The target is bis(5'-nucleosyl)-tetraphosphatase [asymmetrical], from Bacilli.

Target sequence: MQVQEKSCGAVVYYTDHGENHYLLICHRNGGHWAFAKGHVEAGETEIETAQREIQEETGLNVTIDPRFRTSVSYSPSPGVQKEVVYFVALSDQLTVTQQIEEVTNVLWLPYSLALERLTYENDRDILTQAQQYLLTKEGE

Starting binder: SFDEAAEEVFEILKAMGGNFEPSLFEIIQDTFKKHGMDVQGNQLMDLADYFREAYKEYEEERANQ

Co-folded model of the target and the binder:
Amino acid sequence: MQVQEKSCGAVVYYTDHGENHYLLICHRNGGHWAFAKGHVEAGETEIETAQREIQEETGLNVTIDPRFRTSVSYSPSPGVQKEVVYFVALSDQLTVTQQIEEVTNVLWLPYSLALERLTYENDRDILTQAQQYLLTKEGE
Amino acid sequence: SFDEAAEEVFEILKAMGGNFEPSLFEIIQDTFKKHGMDVQGNQLMDLADYFREAYKEYEEERANQ
């Protein structure tokens, strides 16, 4: 028997003079930089979860673009399989107004600096995919 | 296997008597790699949380405060 878990989040961005800036959060335990995400609650869609978690962690209200969707799956513990889904999400606000106990810091960074700041290679791969998608979208 | 690696990690934590936090990520990564699995990112953070909670439950069941 295997328990299933699911989390959703997004690569949150804004654009200033043609340059994308990305929202990274720092976790209390270990100081790891990553994207906002959290567990799906009963009755939520993937998009609803991502919007709620971003709002809870950062205070930002964002517009999810569901055409960019990537996921990773792994076992987070014995007997469990977990999927984490990421979208991209546009913010037209820069000021973070809410931090929860698990988040110790939030930064907006341009692509190259965000890539350097992310702690894990899997997150850097997600950022690269998001940047490529957003640049292609702009050229349409 | 995943289960064998997880069991081995937990036995190491028990042997350390709860003083594992400075080394927890390394213990998980090294042990899982010994069993053929590279653990990083979200999986590593989730596993660390799992072992913290599992150890806390073990300690509460068996601890004499």

Every structure and outcome here is a computed prediction, best taken as a reasonable guess, and none has been measured.

## Round 1: Gln43 and Leu44

We begin with Q43D and L44K, in the binder's third helix. Gln43 lies against the target's Tyr74 and hydrogen-bonds to the backbone of Ser75, while Leu44 rests on the target's Tyr120.

The variant scores far below the starting binder, which remains our working design. No reliable pose emerges. Aspartate may be too short to reach that backbone, and lysine may bring charge to a spot better left nonpolar.

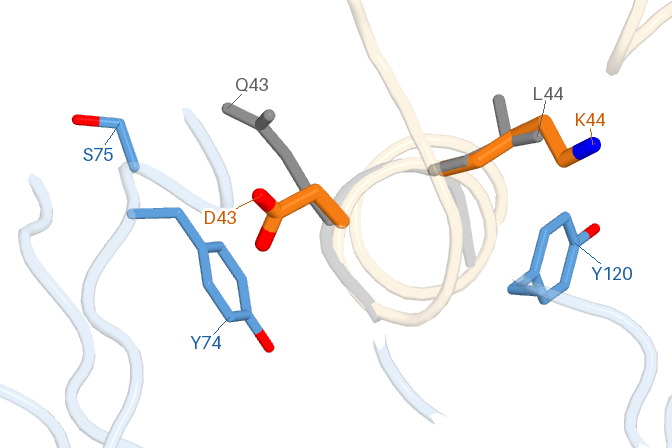
Q43D and L44K, overlaid on the earlier pose beside the target's Tyr74, Ser75 and Tyr120, with old side chains gray, new ones orange and target residues blue. These views use one predicted model apiece and draw its polar contacts as dashes; the text counts only contacts that most of the models share.

## Round 2: Phe25 and Leu47

Next come F25Y and L47F. Phe25, in the second helix, touches the target's His32, and Leu47, in the third, touches its Pro76.

Computed binding drops sharply. Yet Tyr25 adds contacts with the target's Asn29 and Gly30, including a hydrogen bond to the Asn29 backbone, and Phe47 still meets Pro76. The binder's Phe2 does lose the target's Ser75, so the bulkier Phe47 may be crowding that corner.

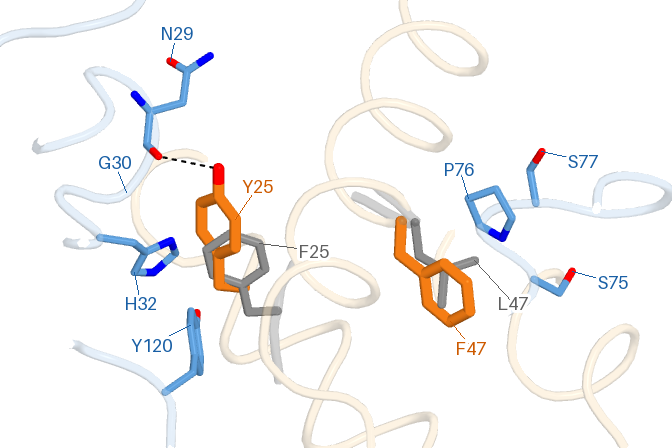
F25Y and L47F, with the target's Asn29, Gly30, His32 and Pro76.

## Round 3: Tyr50 and Arg52

Now we try Y50F and R52G, both in the third helix. Tyr50 leans on Ser77 and Pro78 in a target loop, while Arg52 only grazes the target's Asn29.

This pair lands far below the working design, with no dependable pose to inspect. The tyrosine hydroxyl could matter, or the flexible glycine could weaken the helix.

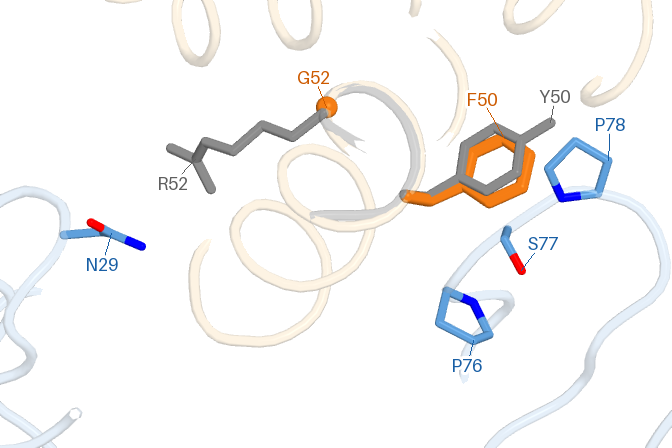
Y50F and R52G, overlaid on the earlier pose near the target's Asn29, Ser77 and Pro78.

## Round 4: Pro22, Gln40 and Asn42

The mutations are P22G, Q40N and N42D. Pro22 sits in a binder loop without lasting target contact, and Gln40, in another loop, hydrogen-bonds to the target's Asn122. Asn42, early in the third helix, touches the target's Lys37 and Tyr74 and hydrogen-bonds to Tyr86.

Computed binding goes up, and this becomes the working design. Asp42 keeps those contacts and adds a salt bridge to Lys37, despite the target's negative Asp123 nearby. Asn40 shifts to the target's Tyr120, and Gly22 stays clear. The new charge pair is a plausible cause, though the three mutations share the credit.

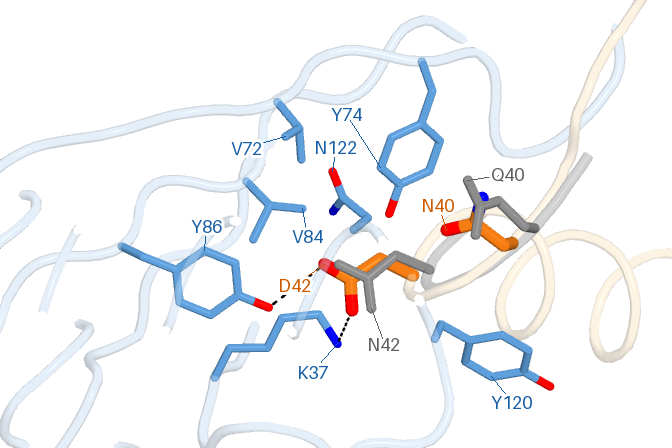
N42D and Q40N, with the target's Lys37, Tyr74, Tyr86, Tyr120 and Asn122.

## Round 5: Phe2, Asp46 and Leu47

Consider F2N, D46E and L47Y. Phe2, in the first helix, covers the target's Ser75, Ser77 and Pro78. Asp46, in the third, hydrogen-bonds to the target's Tyr74, touches Pro76 and forms a salt bridge with Lys82. Leu47 also touches Pro76.

The result is a steep fall in computed binding, and the pose becomes uncertain. Glutamate keeps the charge but may overshoot its partners, while asparagine gives up the ring that covered the loop.

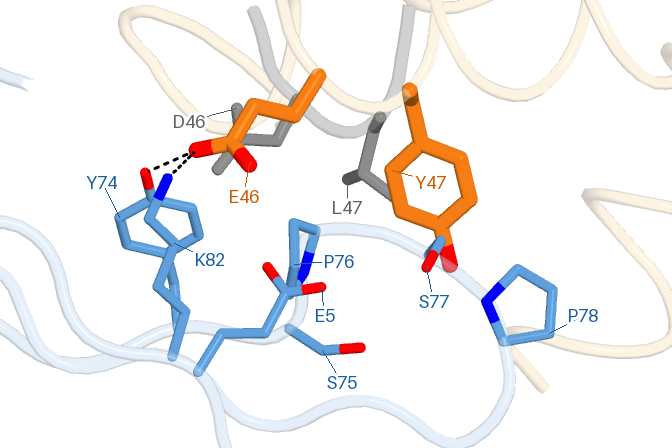
D46E and L47Y, with the target's Tyr74, Pro76 and Lys82.

## Round 6: Phe2, Phe25 and Leu47

Here we have F2L, F25G and L47R. Phe2 and Leu47 share the target's Ser75 to Pro78 loop, and Phe25 lies against its Gly30 and His32.

The variant scores well below the working design, by a wide margin, and finds no convincing placement. Shrinking or charging three hydrophobic side chains at once probably removes too much nonpolar surface.

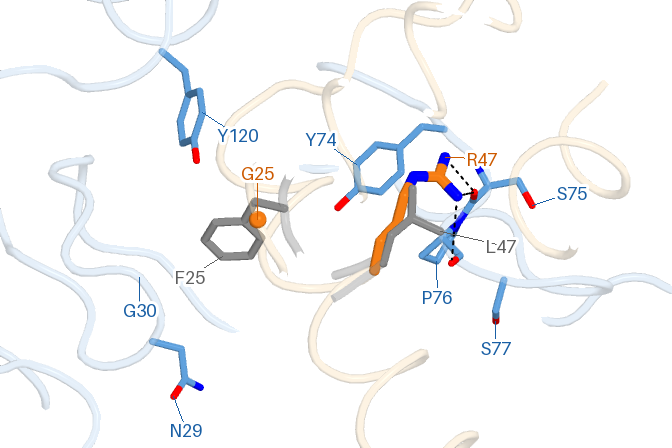
L47R and F25G, with the target's Asn29, Gly30 and Pro76.

## Round 7: Ala6 and Gln29

A6V and Q29E sit at the margins of the interface. The binder's Ala6, in the first helix, just brushes the target's Pro78, and its Gln29, in the second, just brushes Tyr120.

The variant scores above the working design, and we keep both mutations. Val6 now makes proper contact with Pro78, while Glu29 remains at the fringe of Tyr120. Valine's two extra carbons may fill a gap beside the proline, though it isn't tested alone.

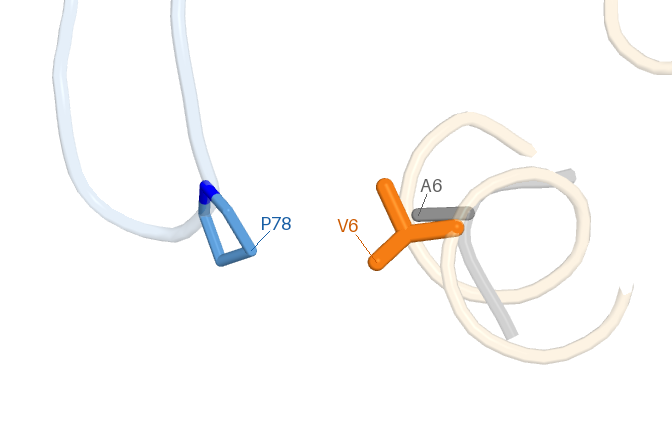
A6V, with the target's Pro78.

## Round 8: Phe2 and Tyr50

F2L and Y50K replace two binder rings that both touch the target's Ser77 and Pro78. Phe2 also reaches Ser75.

Down goes computed binding, a long way, and no trustworthy pose remains. Flat aromatic faces often stack well against proline, and leucine and lysine probably cannot supply the same fit.

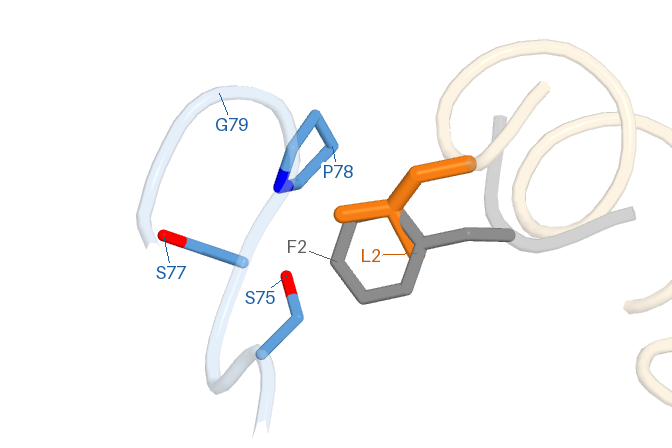
F2L, with the target's Ser75, Ser77 and Pro78.

## Round 9: Asp42 and Leu44

We turn to D42F and L44R. Asp42 holds the salt bridge to the target's Lys37 and the hydrogen bond to its Tyr86, and Leu44 rests on its Tyr120.

These mutations score far below the working design. Phe42 spreads over the target's Lys37, Tyr74, Val84 and Tyr86 but makes neither polar bond, and Arg44 still touches Tyr120. The added packing seems a poor trade for those bonds, and a positive charge at 44 may also cost something.

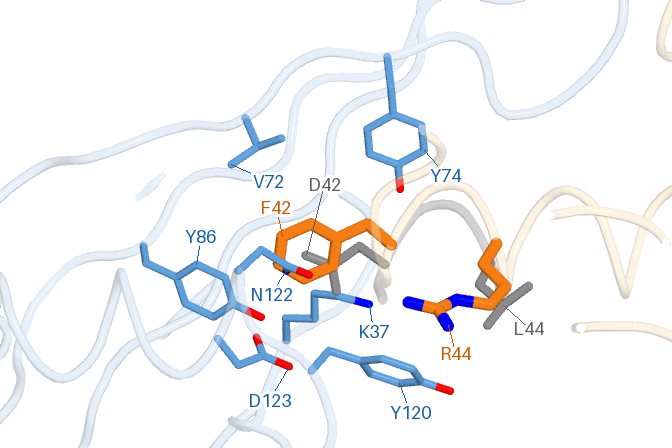
D42F and L44R, with the target's Lys37, Tyr74, Tyr86 and Tyr120.

## Round 10: Phe10 and Phe25

This round combines F10L and F25H. Phe10, in the first helix, has no persistent target contact, and Phe25 touches the target's His32.

Computed binding is essentially unchanged, so the working design stands. Leu10 stays away from the target, and His25 only skims its Asn29, Gly30, His32 and Tyr120. Close packing at position 25 appears to be dispensable.

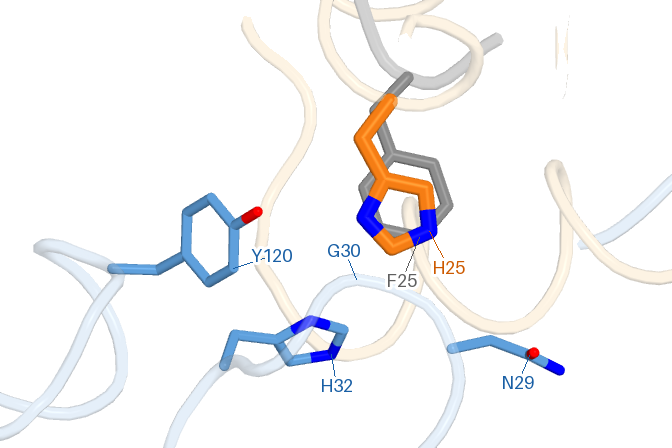
F25H, with the target's Asn29, Gly30, His32 and Tyr120.

## Round 11: Phe25 and Asp42

What about F25E with D42H? Phe25 meets the target's His32, while Asp42 pairs with its Lys37 and bonds to Tyr86.

The variant scores below the working design. Glu25 hydrogen-bonds to the target's Tyr120, which the binder's Met45 now touches too. His42 lies against the target's Val72, Tyr74, Val84 and Tyr86 and hydrogen-bonds to Tyr86 and Asn122. The salt bridge is gone, however, and the new bonds may not make up for it.

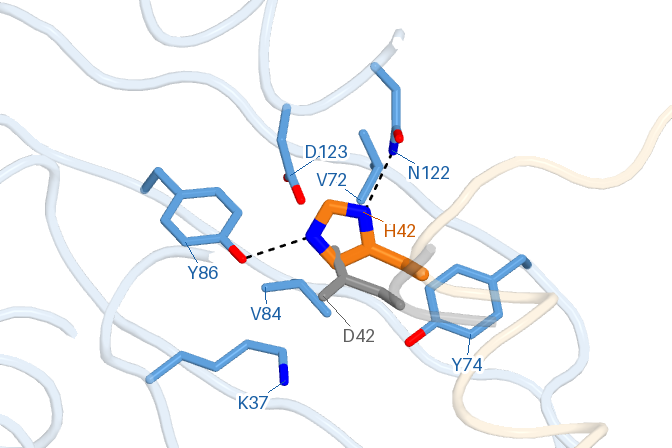
D42H, with the target's Lys37, Val72, Tyr74, Val84, Tyr86 and Asn122.

## Round 12: Phe2 and Leu47

With F2H and L47E we revisit the target's Ser75 to Pro78 loop, where Leu47 touches Pro76 and Phe2 covers the other three residues.

Computed binding falls heavily, and the binder has no well-defined position. Both replacements are more polar, which likely suits the proline rings poorly, and burying a glutamate without a partner would be costly.

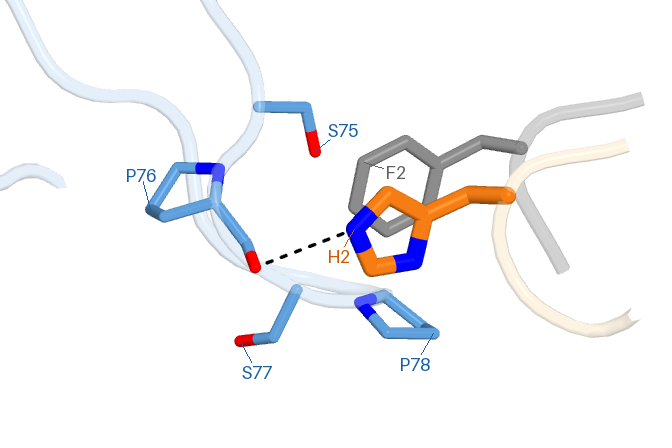
F2H, with the target's Ser75, Pro76, Ser77 and Pro78.

## Round 13: Glu29 and Asp42

Take E29L and D42I. The binder's Glu29 grazes the target's Tyr120, and Asp42 makes its polar links to the target's Lys37 and Tyr86.

We get a score far below the working design. Leu29 makes no lasting contact, and Ile42 touches the target's Val72, Tyr74 and Val84 while losing Lys37 and Tyr86. As with phenylalanine and histidine, the missing negative charge at 42 is a likely contributor.

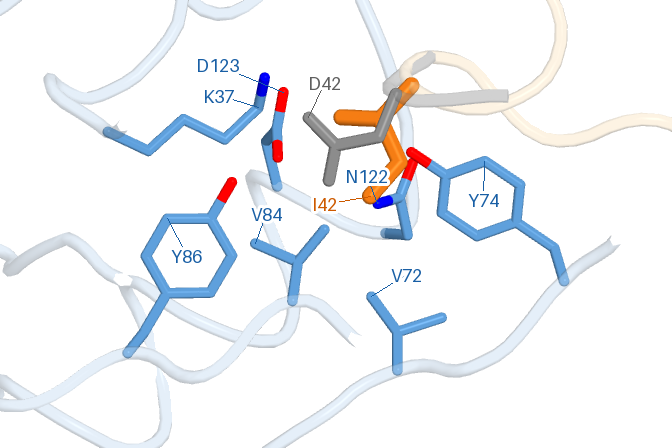
D42I, with the target's Lys37, Val72, Tyr74, Val84 and Tyr86.

## Round 14: Phe2, Val6 and Asp46

The next set is F2Y, V6W and D46S. Phe2 and Val6 both contact the target's Pro78, and Asp46 bonds to its Tyr74 and Lys82.

A large drop in computed binding follows, with no reliable pose. Serine cannot form the salt bridge, and the two larger side chains may crowd the loop. We can't separate these effects.

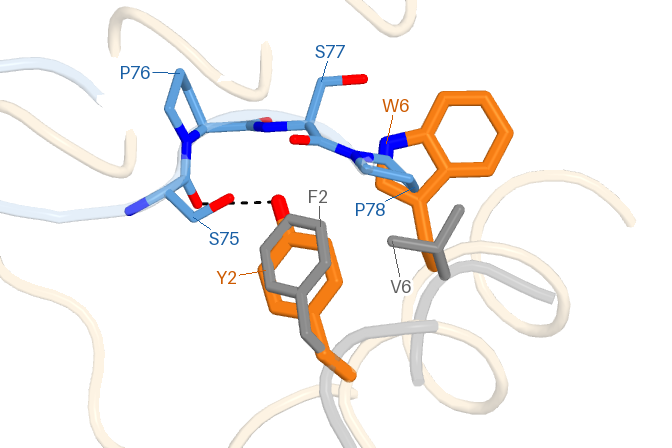
F2Y and V6W, with the target's Ser75, Pro76, Ser77 and Pro78.

## Round 15: Leu13, Gly17 and Phe25

Now for L13M, G17E and F25H. Neither Leu13, in the first helix, nor Gly17, in the following loop, keeps contact with the target. Phe25 touches the target's His32.

The variant scores level with the working design, which we retain. Met13 and Glu17 stay off the interface, and His25 hydrogen-bonds to the target's Tyr120. Histidine again seems tolerated here, but the new bond brings no evident gain.

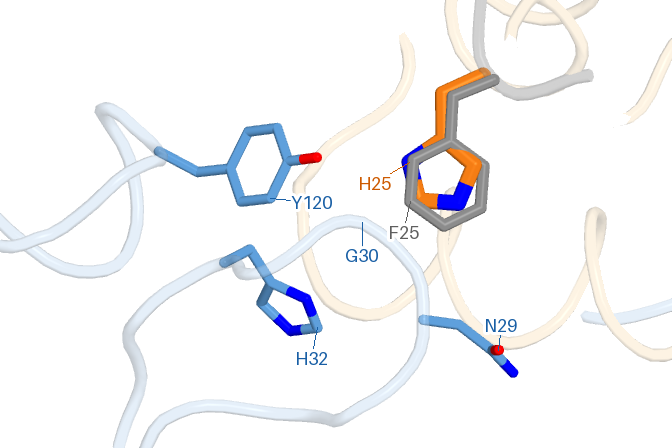
F25H, with the target's Asn29, Gly30, His32 and Tyr120.

## Round 16: Val6 and Met45

V6A restores the original alanine, and M45F comes with it. Val6 touches the target's Pro78, while Met45, in the third helix, currently rests on its His27.

Computed binding goes down. Ala6 loses its hold on Pro78, and Phe45 keeps the His27 contact. This fits a useful role for valine, although the rigid ring at 45 could also be responsible.

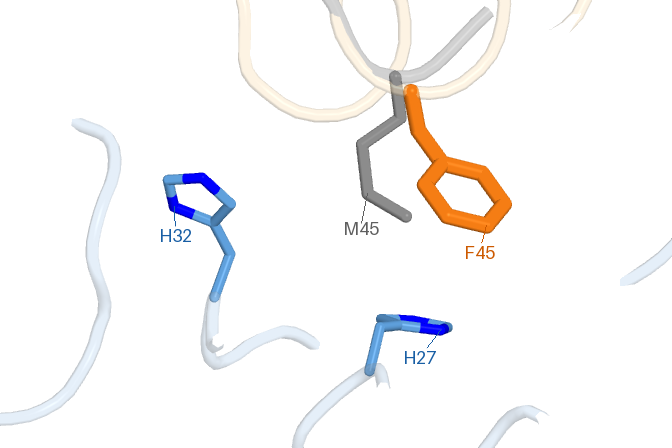
M45F, with the target's His27 and His32.

## Round 17: Asp3 and Leu44

Our mutations here are D3Y and L44A. Asp3, in the first helix, has no lasting target contact, and Leu44 lies on the target's Tyr120.

This variant scores above the working design and takes its place. Tyr3 settles against the target's Pro78 and hydrogen-bonds to the Gly79 backbone, while Ala44 still reaches Tyr120. The binder's Asp49, Arg52 and Met45 backbone all gain hydrogen bonds to the target's Asn29. Tyrosine may extend the grip on the loop, and alanine may let the third helix sit closer.

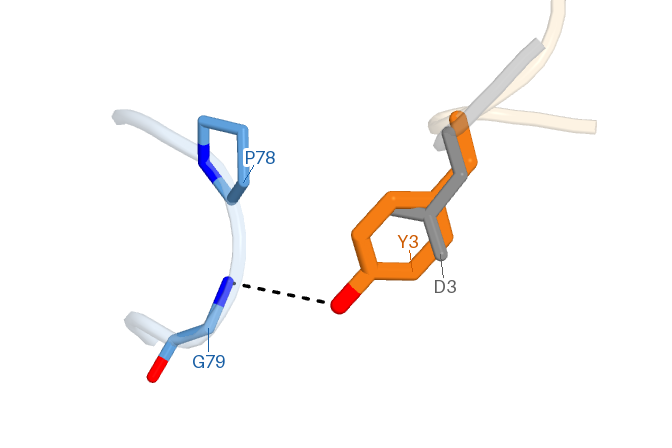
D3Y, with the target's Pro78 and Gly79.

## Round 18: Met45 and Arg52

We try M45T and R52H. Met45 touches the target's His27 and Asn29, and both its backbone and Arg52 hydrogen-bond to that asparagine.

The pair scores below the working design. Thr45 hydrogen-bonds to the target's His32 instead, His52 makes no stable contact, and the binder's Phe25 loses its contact with Asn29. The shorter side chains probably let the network around Asn29 loosen.

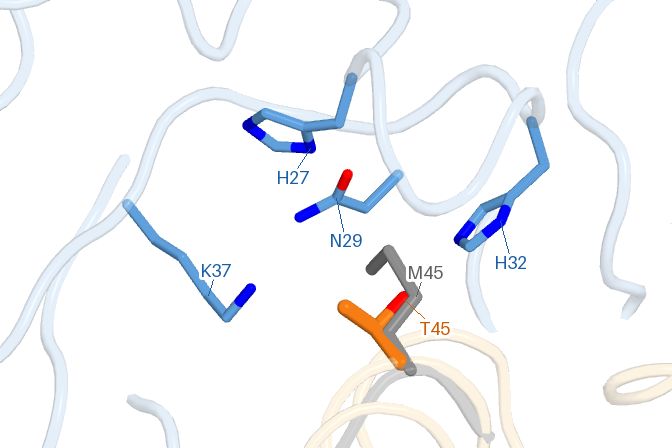
M45T, with the target's His27, Asn29 and His32.

## Round 19: Gln43 and Tyr50

Here Q43K joins Y50F. Gln43 touches the target's Tyr74 and bonds to the Ser75 backbone, and Tyr50 leans on its Ser77 and Pro78.

Computed binding goes down steeply. Lys43 keeps glutamine's contacts and adds the target's Pro76, but Phe50 comes away from the loop. The binder's Phe2, Tyr3 and Val6 lose their links to Ser75, Gly79 and Pro78, respectively. Its Leu24 gains the target's Asn29, while its Arg52 approaches the like-charged target Arg28. The binder seems to shift, and since Y50F also features in round 3, the missing hydroxyl is a suspect.

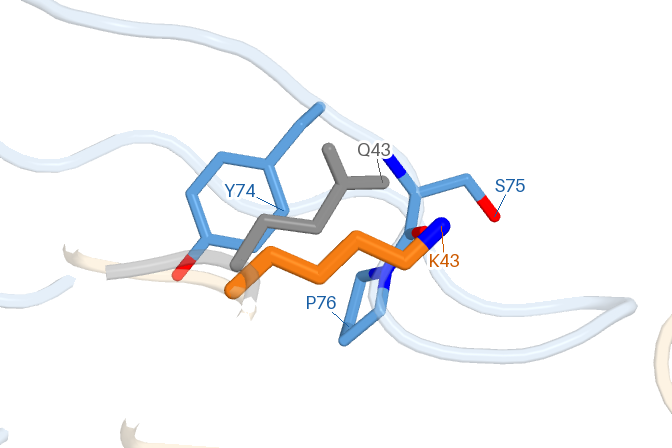
Q43K, with the target's Tyr74, Ser75 and Pro76.

## What the predictions favor

The best design comes from round 17 and carries D3Y, A6V, P22G, Q29E, Q40N, N42D and L44A. It scores far above the starting binder, and its interface is predicted with confidence.

Final binder: SFYEAVEEVFEILKAMGGNFEGSLFEIIEDTFKKHGMDVNGDQAMDLADYFREAYKEYEEERANQ

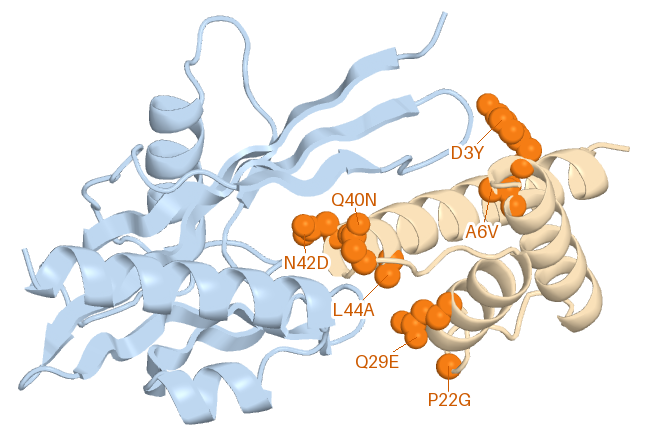
The final complex, with the target pale blue, the binder pale orange and side chains that differ from the start shown as orange spheres.

Since mutations always come in groups, the lessons for single positions are inferences. The predictions favor two short acidic side chains on the binder's third helix: Asp42 for the target's Lys37 and Tyr86, and Asp46 for its Tyr74 and Lys82. Between them, Gln43 reaches the target's Ser75 backbone.

The target's Ser75 to Gly79 loop appears to want aromatic and nonpolar cover, supplied by the binder's Phe2, Tyr3, Val6 and Tyr50. Leucine remains the choice at 47, although its contact with Pro76 is absent from the final model.

Elsewhere, a small Ala44 suffices against the target's Tyr120, to which the binder's Glu29 now hydrogen-bonds. The binder's Asn40 and Gly41 meet the target's Asn122, and its Met45, Asp49 and Arg52 hold the target's Asn29. Position 25 accepts phenylalanine or histidine.

The predictions argue against trading either aspartate away, putting a positive charge at 44, or shortening 45 and 52 together. Above all, they favor keeping Phe2, Leu47 and Tyr50, since every variant that replaces one of them, even conservatively, shows a large fall in computed binding.